Student: The target is a DUF7768 domain-containing protein. Where does our 91-residue minibinder meet it?

The target sequence is: MKIVQIESPFSPSNGKTVEENIEYARKAVKAVLLSGFTPFASHLLYTQDGVLDDDIPSERKLGIEAGFEFYRQRRVDECWIYTENGVSSGMIAGIECALENGIPLVFASVEIQGADYHTPKVLEVISRLSDHHKKLFAVASNKPRPPSI

The starting binder is: MKEFKVETGNPELDKYIEKLAKETAEYFIEKAKEVEGDEELEELLKEEIEEESGILTNNLFYKYKLPQEKAEEVAESIVEYTKEEIKEALK

In silico complex, binder last:
Amino acid sequence: MKIVQIESPFSPSNGKTVEENIEYARKAVKAVLLSGFTPFASHLLYTQDGVLDDDIPSERKLGIEAGFEFYRQRRVDECWIYTENGVSSGMIAGIECALENGIPLVFASVEIQGADYHTPKVLEVISRLSDHHKKLFAVASNKPRPPSI
Amino acid sequence: MKEFKVETGNPELDKYIEKLAKETAEYFIEKAKEVEGDEELEELLKEEIEEESGILTNNLFYKYKLPQEKAEEVAESIVEYTKEEIKEALK
Repeated sequence: MKIVQIESPFSPSNGKTVEENIEYARKAVKAVLLSGFTPFASHLLYTQDGVLDDDIPSERKLGIEAGFEFYRQRRVDECWIYTENGVSSGMIAGIECALENGIPLVFASVEIQGADYHTPKVLEVISRLSDHHKKLFAVASNKPRPPSI
Repeated sequence: MKEFKVETGNPELDKYIEKLAKETAEYFIEKAKEVEGDEELEELLKEEIEEESGILTNNLFYKYKLPQEKAEEVAESIVEYTKEEIKEALK
């Protein structure tokens, strides 16, 4: 069973509240579970009351770095990128970390179906990567999510 | 570090924002010390501080329900406080 890190927004941006981003991320977690894979969403775990305060830059950084450790130690098999609430700078950083560590990227969606939705989102992500990570992206294969059985 | 003060009409929120300002300044002071003397990294840090202004504004507006103008005003005050505290720490 594949273990996948979910990349999706958390902080308010693109006209979405934290609550809307949490709801969206939970829907992504559910979709991954129902497809027969094991999801991990560090931005849902570390930001709970009593864990880290995402308002505080040092605590936000700590949570982000803890999530990146899963890529660095290859404890996740794939990075699944959910863009229906937009593409945040934190998502770009996570994608760059995944690329640096050879973790395959999968563009996925909760609501919107069809390959035509993903193409402009892929192009947006590429445009926001550093030159180094653009080169890594060009070498890495970008696969559609396998069909559930 | 100098004290940061704010009045939002909610004393508990005021105390939290004052803590947030201090924590924000402390984080960026440490980053500024780490990158001091490296022009490329210093420029990236300036960009990160300006990005933090947007994050603060959005959090104050969406999470803490301050009016947009007040959220922007408070966020700008925290960024200005941070910039001043960096200057003092690097003297």

Tutor: Two binder helices face a patch of loops and neighbouring helices. On the target, it includes a loop around Pro12, the acidic run Asp53 to Asp55, nonpolar Ile56 and Pro57, and basic Arg60 and Lys61. All structures and outcomes here are computed predictions, not measurements, and real binding may differ.

Student: How does the binder fare with p.Glu52Ile + p.Ile55Leu?

Tutor: It ranks far lower than the start, which remains the running best. On helix 2, binder Glu52 originally touches target Pro57 and forms a salt bridge with target Arg60, against which binder Ile55 also rests. The variant cannot be placed reliably. Losing the charge pair is a plausible cause, though leucine's different branching may contribute.

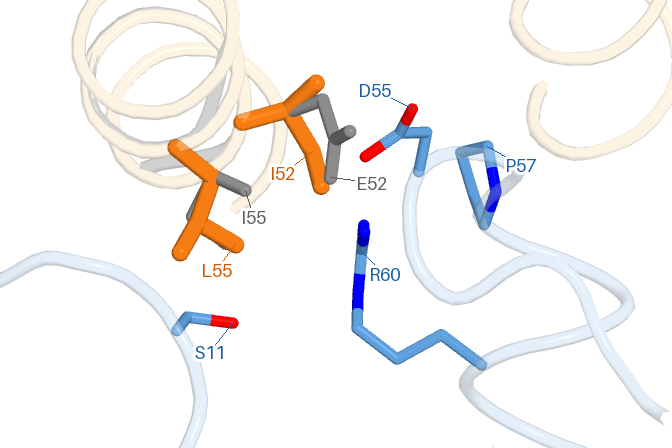
Binder p.Glu52Ile + p.Ile55Leu is overlaid on the earlier pose, with old side chains gray, new ones orange, and target Pro57 and Arg60 blue. Here and below, any dashes link polar atoms that lie close in one sampled model; a bond that most other predictions lack is treated as absent in the text.

Student: What about p.Tyr16Gln + p.Glu52Asn + p.Tyr64Phe?

Tutor: This is predicted to impair binding severely, leaving no dependable pose. Both binder tyrosines originally hydrogen-bond to target Asp55, and Tyr16 also to target Asp53. Their hydroxyls disappear along with the charge facing target Arg60, so the blame cannot be divided.

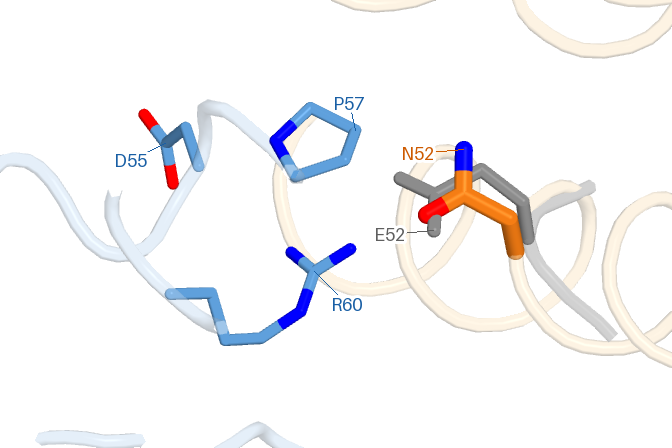
Binder p.Glu52Asn is overlaid on the earlier pose beside target Asp55, Pro57 and Arg60.

Student: And p.Glu52Asp + p.Lys63Arg?

Tutor: The design ranks far lower, and its placement is uncertain. Binder Glu52 and Lys63 pair with target Arg60 and Asp55, respectively. Both charges survive the substitutions, which suggests that reach or shape matters in at least one pair.

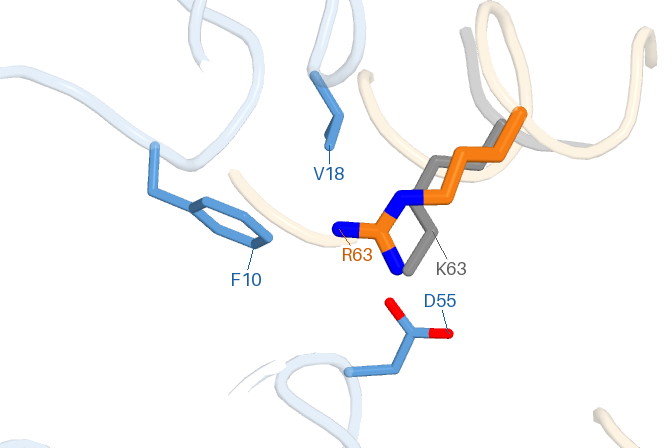
Binder p.Lys63Arg is overlaid on the earlier pose near target Phe10, Val18 and Asp55.

Student: What happens with p.Lys19Pro + p.Tyr27Trp + p.Asn58Gln?

Tutor: They are predicted to be very damaging. Binder Lys19 only grazes target Ile56, but Tyr27 lies against target Pro57, Ser58 and Lys61, and binder Asn58 hydrogen-bonds to the backbone of target Pro12. No convincing arrangement remains. Proline may distort helix 1, and the larger replacements may fit poorly.

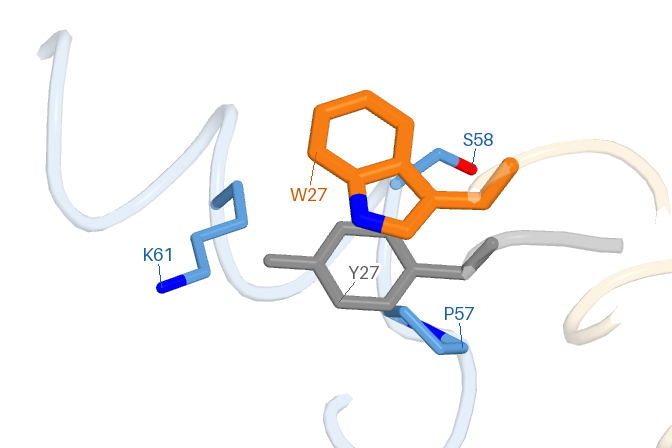
Binder p.Tyr27Trp appears with target Pro57, Ser58 and Lys61.

Student: How does p.Tyr27Glu + p.Glu52Lys do?

Tutor: The modelled interaction gets much weaker, and the binder shifts. Of the tyrosine's contacts, Glu27 keeps only target Pro57, while binder Lys52 has no steady partner, perhaps repelled by target Arg60. Binder Tyr16 gains some packing but loses its hydrogen bond to target Asp55.

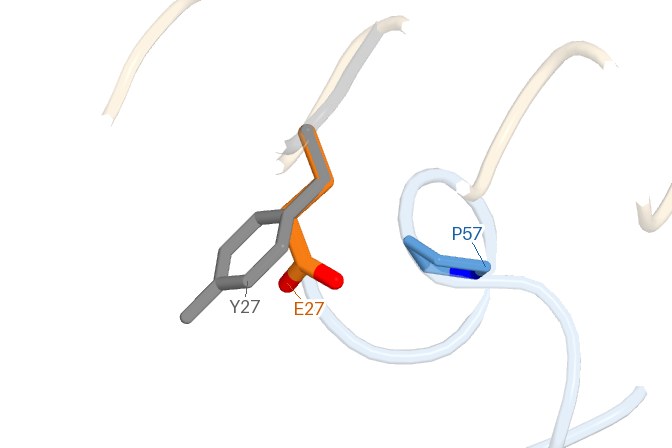
Binder p.Tyr27Glu is shown by target Pro57, with the old binder overlaid on the new pose.

Student: What of p.Leu20Ile + p.Asn59Asp?

Tutor: It ranks far lower, with no trustworthy pose. Binder Leu20 originally rests on target Asp55 and Ile56, and binder Asn59 hydrogen-bonds to that aspartate. Replacing the amide with an acid probably sets two negative charges together, although isoleucine could also hurt.

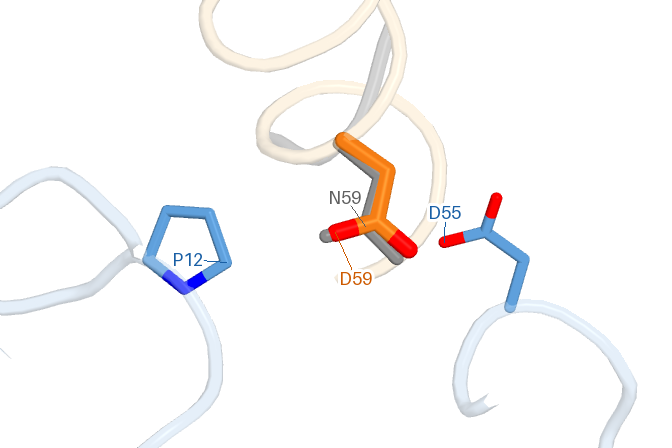
Binder p.Asn59Asp is overlaid on the earlier pose near target Pro12 and Asp55.

Student: And p.Tyr62Trp + p.Lys63Arg?

Tutor: That pair is predicted to impair binding greatly. Binder Tyr62 touches target Pro12 and Thr17, while binder Lys63 meets target Val18 and Asp55. The bulkier replacements give no reliable placement. Both designs with Arg63 fare badly, but neither isolates it.

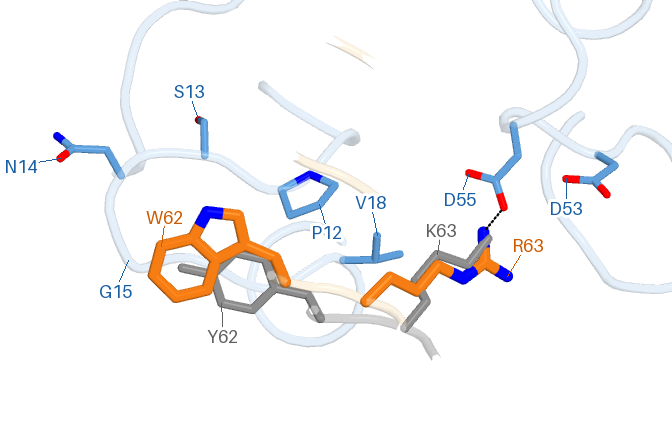
Binder p.Tyr62Trp + p.Lys63Arg appears with target Pro12, Gly15, Val18 and Asp55.

Student: What does p.Tyr16Leu + p.Glu51Leu + p.Tyr62Leu do?

Tutor: The modelled interaction becomes far weaker, and the pose is unresolved. Leucine cannot reproduce the hydrogen bonds from binder Tyr16 to the target aspartates or from binder Glu51 to target Ser89. It may also cover target Pro12 less well than a ring.

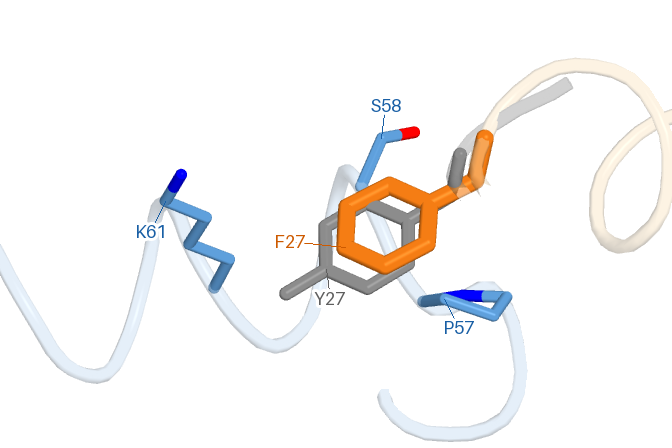
Binder p.Tyr27Phe appears with target Pro57, Ser58 and Lys61.

Student: That description concerns the leucine design, which follows p.Tyr27Phe + p.Glu51Pro + p.Glu52Gln. How do the two fare, in order?

Tutor: First, p.Tyr27Phe + p.Glu51Pro + p.Glu52Gln ranks far lower than the start, with no secure placement. It keeps a ring facing target Pro57, but proline may disturb helix 2 and cannot keep the bond to target Ser89, while glutamine lacks the charge for target Arg60. The leucine design, also made from the start, then ranks far lower too.

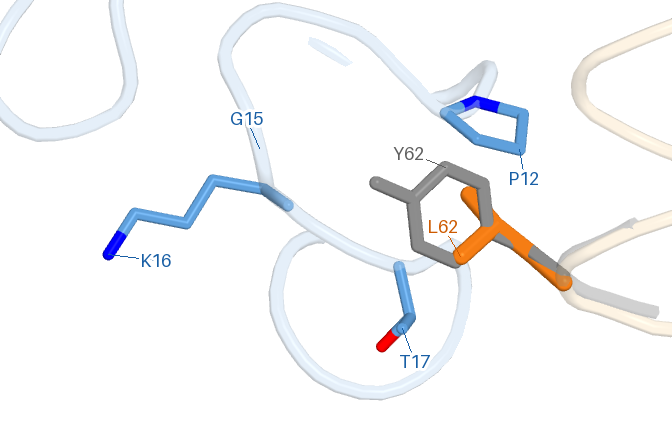
Binder p.Tyr62Leu is overlaid on the earlier pose beside target Pro12, Gly15, Lys16 and Thr17.

Student: How about p.Glu23Pro + p.Asn58Asp + p.Tyr64Leu?

Tutor: It ranks lower. Binder Pro23 still touches target Ile56. Binder Asp58 stays against target Pro12 but loses the backbone hydrogen bond, presumably because it lacks asparagine's donor. Binder Leu64 gives up both the packing and the hydrogen bond with target Asp55.

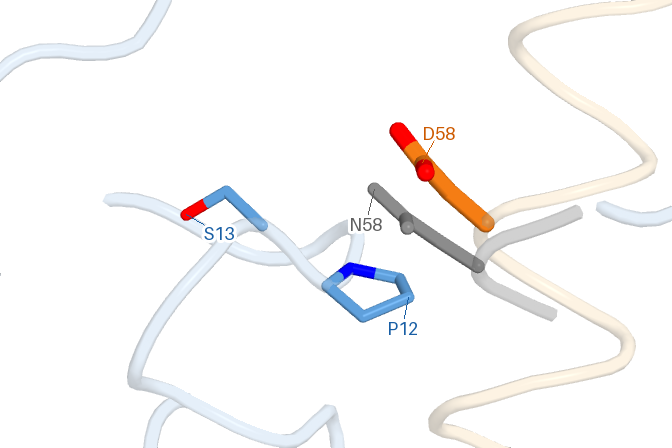
Binder p.Asn58Asp is shown beside target Pro12 and Ser13.

Student: What happens with p.Lys31Glu + p.Asn59Tyr?

Tutor: The modelled interaction gets stronger, and this becomes the running best. Binder Lys31 sits near the like-charged target Lys61; glutamate removes that pairing without making a steady contact. Binder Tyr59 trades a hydrogen bond to target Asp55 for one to Asp54, and nestles against target Ser11, Pro12, Val18, Asp54 and Asp55. Nearby, binder Tyr62 gains a hydrogen bond to the backbone of target Gly15, while binder Lys63 leaves target Val18. Broader packing and reduced repulsion could each help.

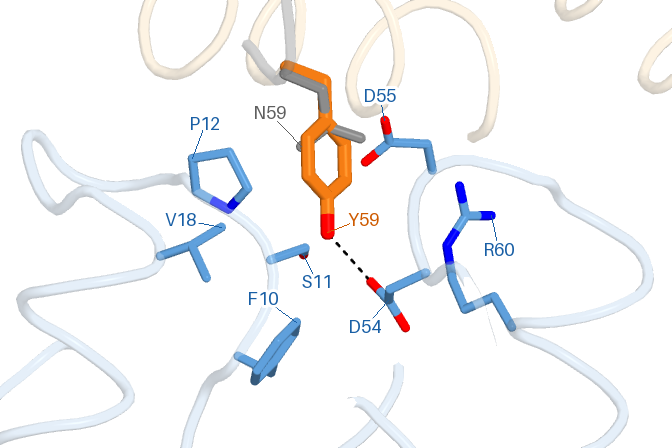
Binder p.Asn59Tyr appears among target Ser11, Pro12, Val18, Asp54 and Asp55.

Student: And adding p.Leu56Gln?

Tutor: It is predicted to improve binding and joins the running best. On binder helix 2, Leu56 has no stable target contact, and glutamine merely brushes target Pro57. The contacts do not explain the gain.

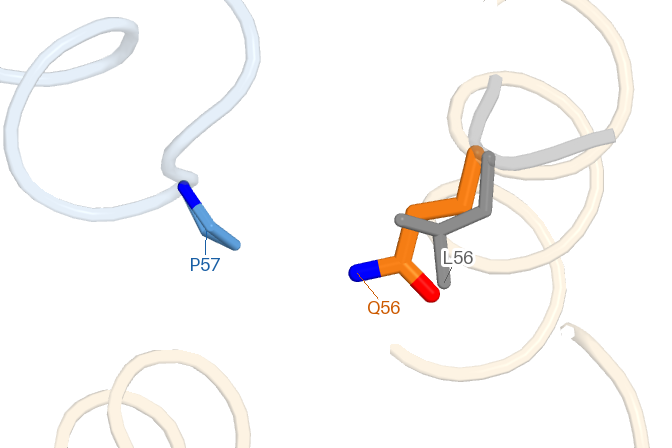
Binder p.Leu56Gln is shown near target Pro57.

Student: What about p.Asn58Leu + p.Tyr62Thr?

Tutor: The design ranks far lower than the running best. Binder Leu58 touches target Pro12 without the hydrogen bond, and binder Thr62 meets target Thr17 instead of Pro12 and Gly15. Losing both bonds to this loop's backbone seems to outweigh a new salt bridge between binder Glu31 and target Lys61.

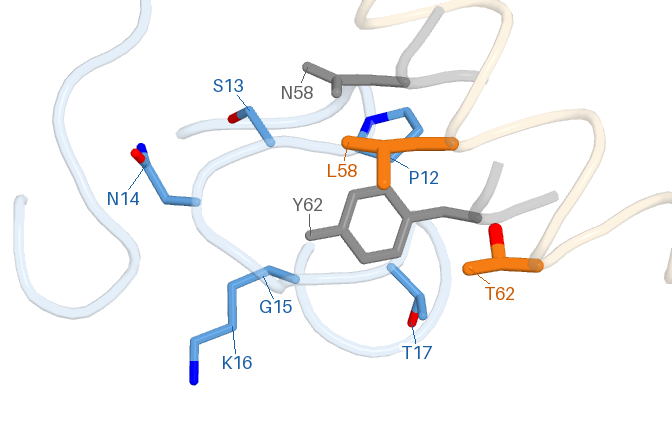
Binder p.Asn58Leu + p.Tyr62Thr appears along the target stretch from Pro12 to Thr17.

Student: How does p.Thr24Asn fare?

Tutor: It is predicted to be highly damaging. On binder helix 1, both residues lie against target Pro57, so the contacts leave this unexplained. Threonine's methyl group may suit the nonpolar ring better than an amide does.

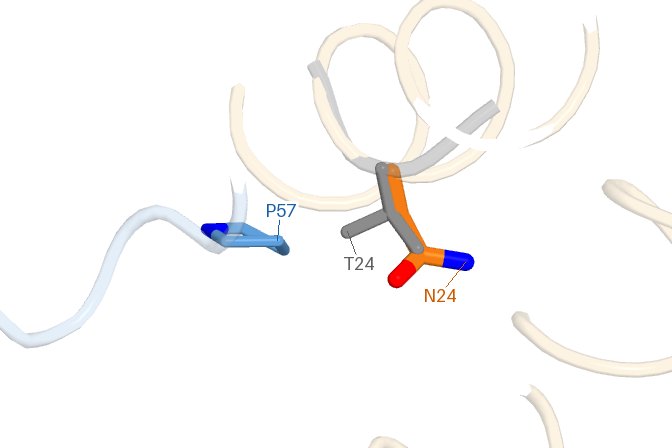
Binder p.Thr24Asn is shown beside target Pro57.

Student: And p.Tyr62His?

Tutor: The modelled interaction gets weaker. Histidine retains contact with target Pro12 but loses the packing and backbone hydrogen bond at target Gly15. The smaller ring probably cannot span as much of the loop.

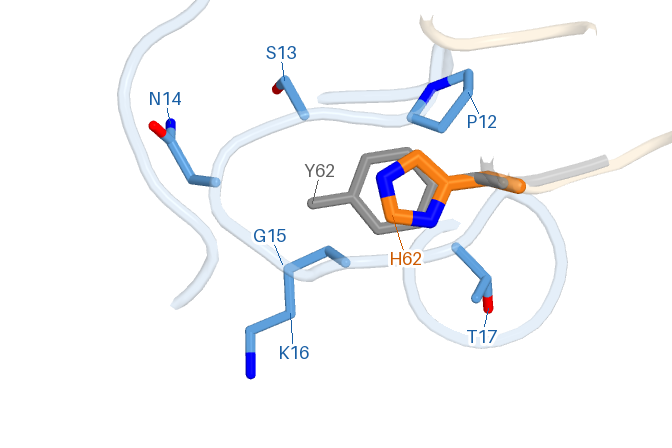
Binder p.Tyr62His appears with target residues Pro12 through Thr17.

Student: What does p.Tyr27Gln + p.Tyr59His do?

Tutor: It is predicted to impair binding sharply, and no credible pose emerges. One substitution removes the binder's ring beside target Pro57 and Lys61; the other shrinks the ring between target Pro12 and Asp54. Either loss could be responsible.

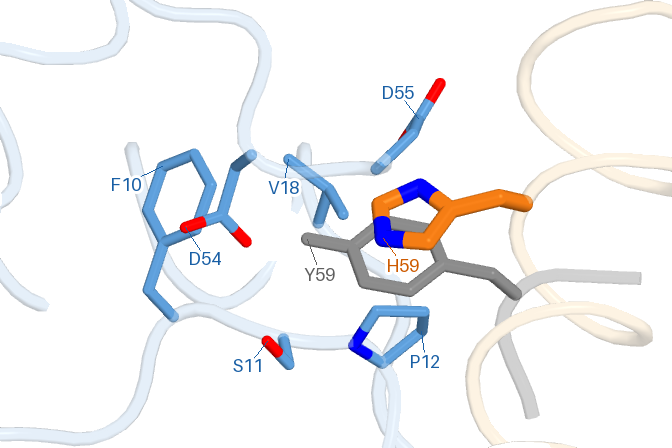
Binder p.Tyr59His is shown among target Ser11, Pro12, Val18, Asp54 and Asp55.

Student: What of p.Tyr59Asn + p.Tyr62Arg?

Tutor: It ranks far lower. Binder Asn59 recovers its bond to target Asp55 but gives up tyrosine's broad packing, and binder Arg62 holds only target Pro12. Binder Tyr16 and Tyr64 also stop packing against target Asp55, and the bond to target Ser89 goes. A salt bridge from binder Glu31 to target Lys61 apparently cannot compensate.

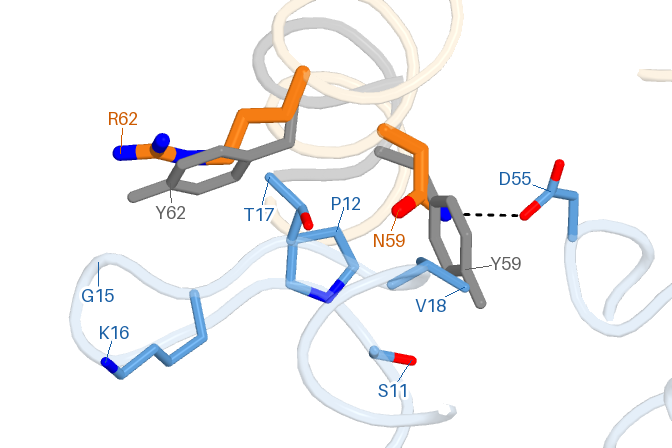
Binder p.Tyr59Asn + p.Tyr62Arg appears with target Pro12, Gly15, Val18 and Asp55.

Student: How about p.Tyr16Phe + p.Lys19Tyr + p.Glu51His?

Tutor: Together they are predicted to be advantageous, and all enter the running best. Binder Phe16 loses its hydrogen bonds but rests on target Asp55 and now Ile56. Binder Tyr19 also covers that isoleucine, where lysine has no steady contact. Binder His51 preserves the bond to target Ser89, and binder Glu31 pairs with target Lys61. Burying the isoleucine may explain the gain, but no substitution is isolated.

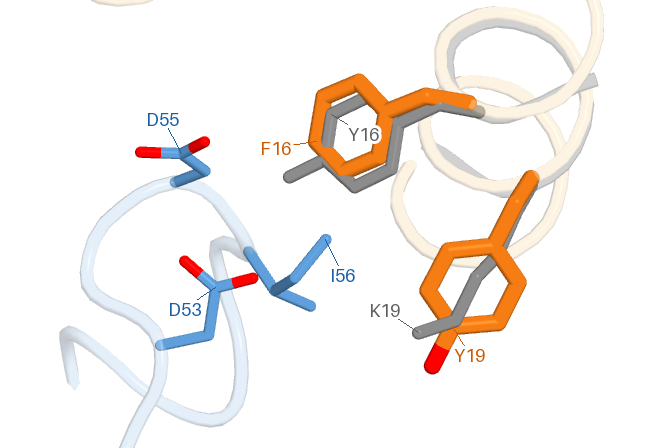
Binder p.Tyr16Phe + p.Lys19Tyr is shown with target Asp53, Asp55 and Ile56.

Student: And p.Phe16Leu + p.Leu20Asp?

Tutor: The modelled interaction gets much weaker, with no reliable placement. Binder Phe16 and Leu20 both cover target Ile56 in the running best. The substitutions probably thin that nonpolar cover while bringing an acid near the target's aspartates.

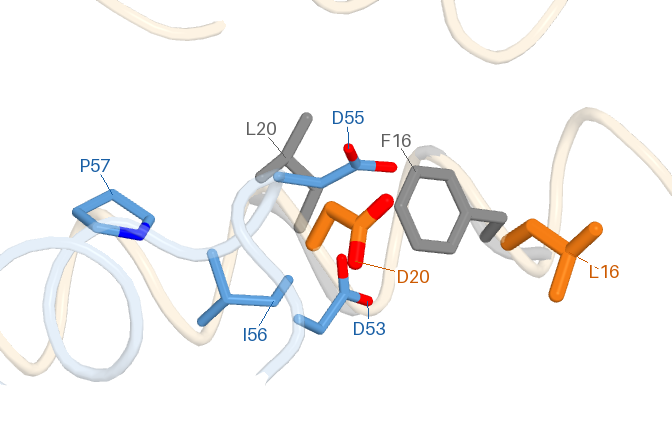
Binder p.Phe16Leu + p.Leu20Asp is overlaid on the earlier pose near target Asp53, Asp55, Ile56 and Pro57.

Student: Which design is best overall?

Tutor: The one carrying p.Tyr16Phe + p.Lys19Tyr + p.Lys31Glu + p.Glu51His + p.Leu56Gln + p.Asn59Tyr. It ranks far higher than the start, and its interface is predicted with confidence.

Its sequence is: MKEFKVETGNPELDKFIEYLAKETAEYFIEEAKEVEGDEELEELLKEEIEHESGIQTNYLFYKYKLPQEKAEEVAESIVEYTKEEIKEALK

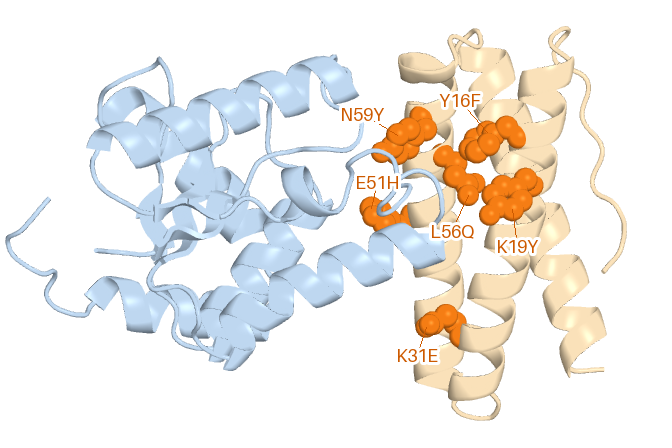
The whole final complex shows the target in pale blue and the binder in pale orange, with side chains that differ from the start as orange spheres.

Student: So what does this target want from a binder?

Tutor: On binder helix 1, the predictions favor Phe16, Tyr19 and Leu20 as cover for target Ile56, binder Thr24 and Tyr27 against target Pro57, and an acid at position 31 near target Lys61.

On helix 2, they favor tyrosines at 59 and 62 and a hydrogen-bond donor at 58, all around target Pro12. Binder Glu52 complements target Arg60, while binder Lys63 and Tyr64 engage target Asp55. Glutamine is preferred to leucine at binder position 56, for unclear reasons.

They argue directly against binder Asn24 and His62. With less certainty, since these substitutions come in combinations, they also discourage prolines in the helices, acids facing the target's acidic loop, altered salt-bridge partners at 52 and 63, and smaller replacements for the interface's aromatic rings.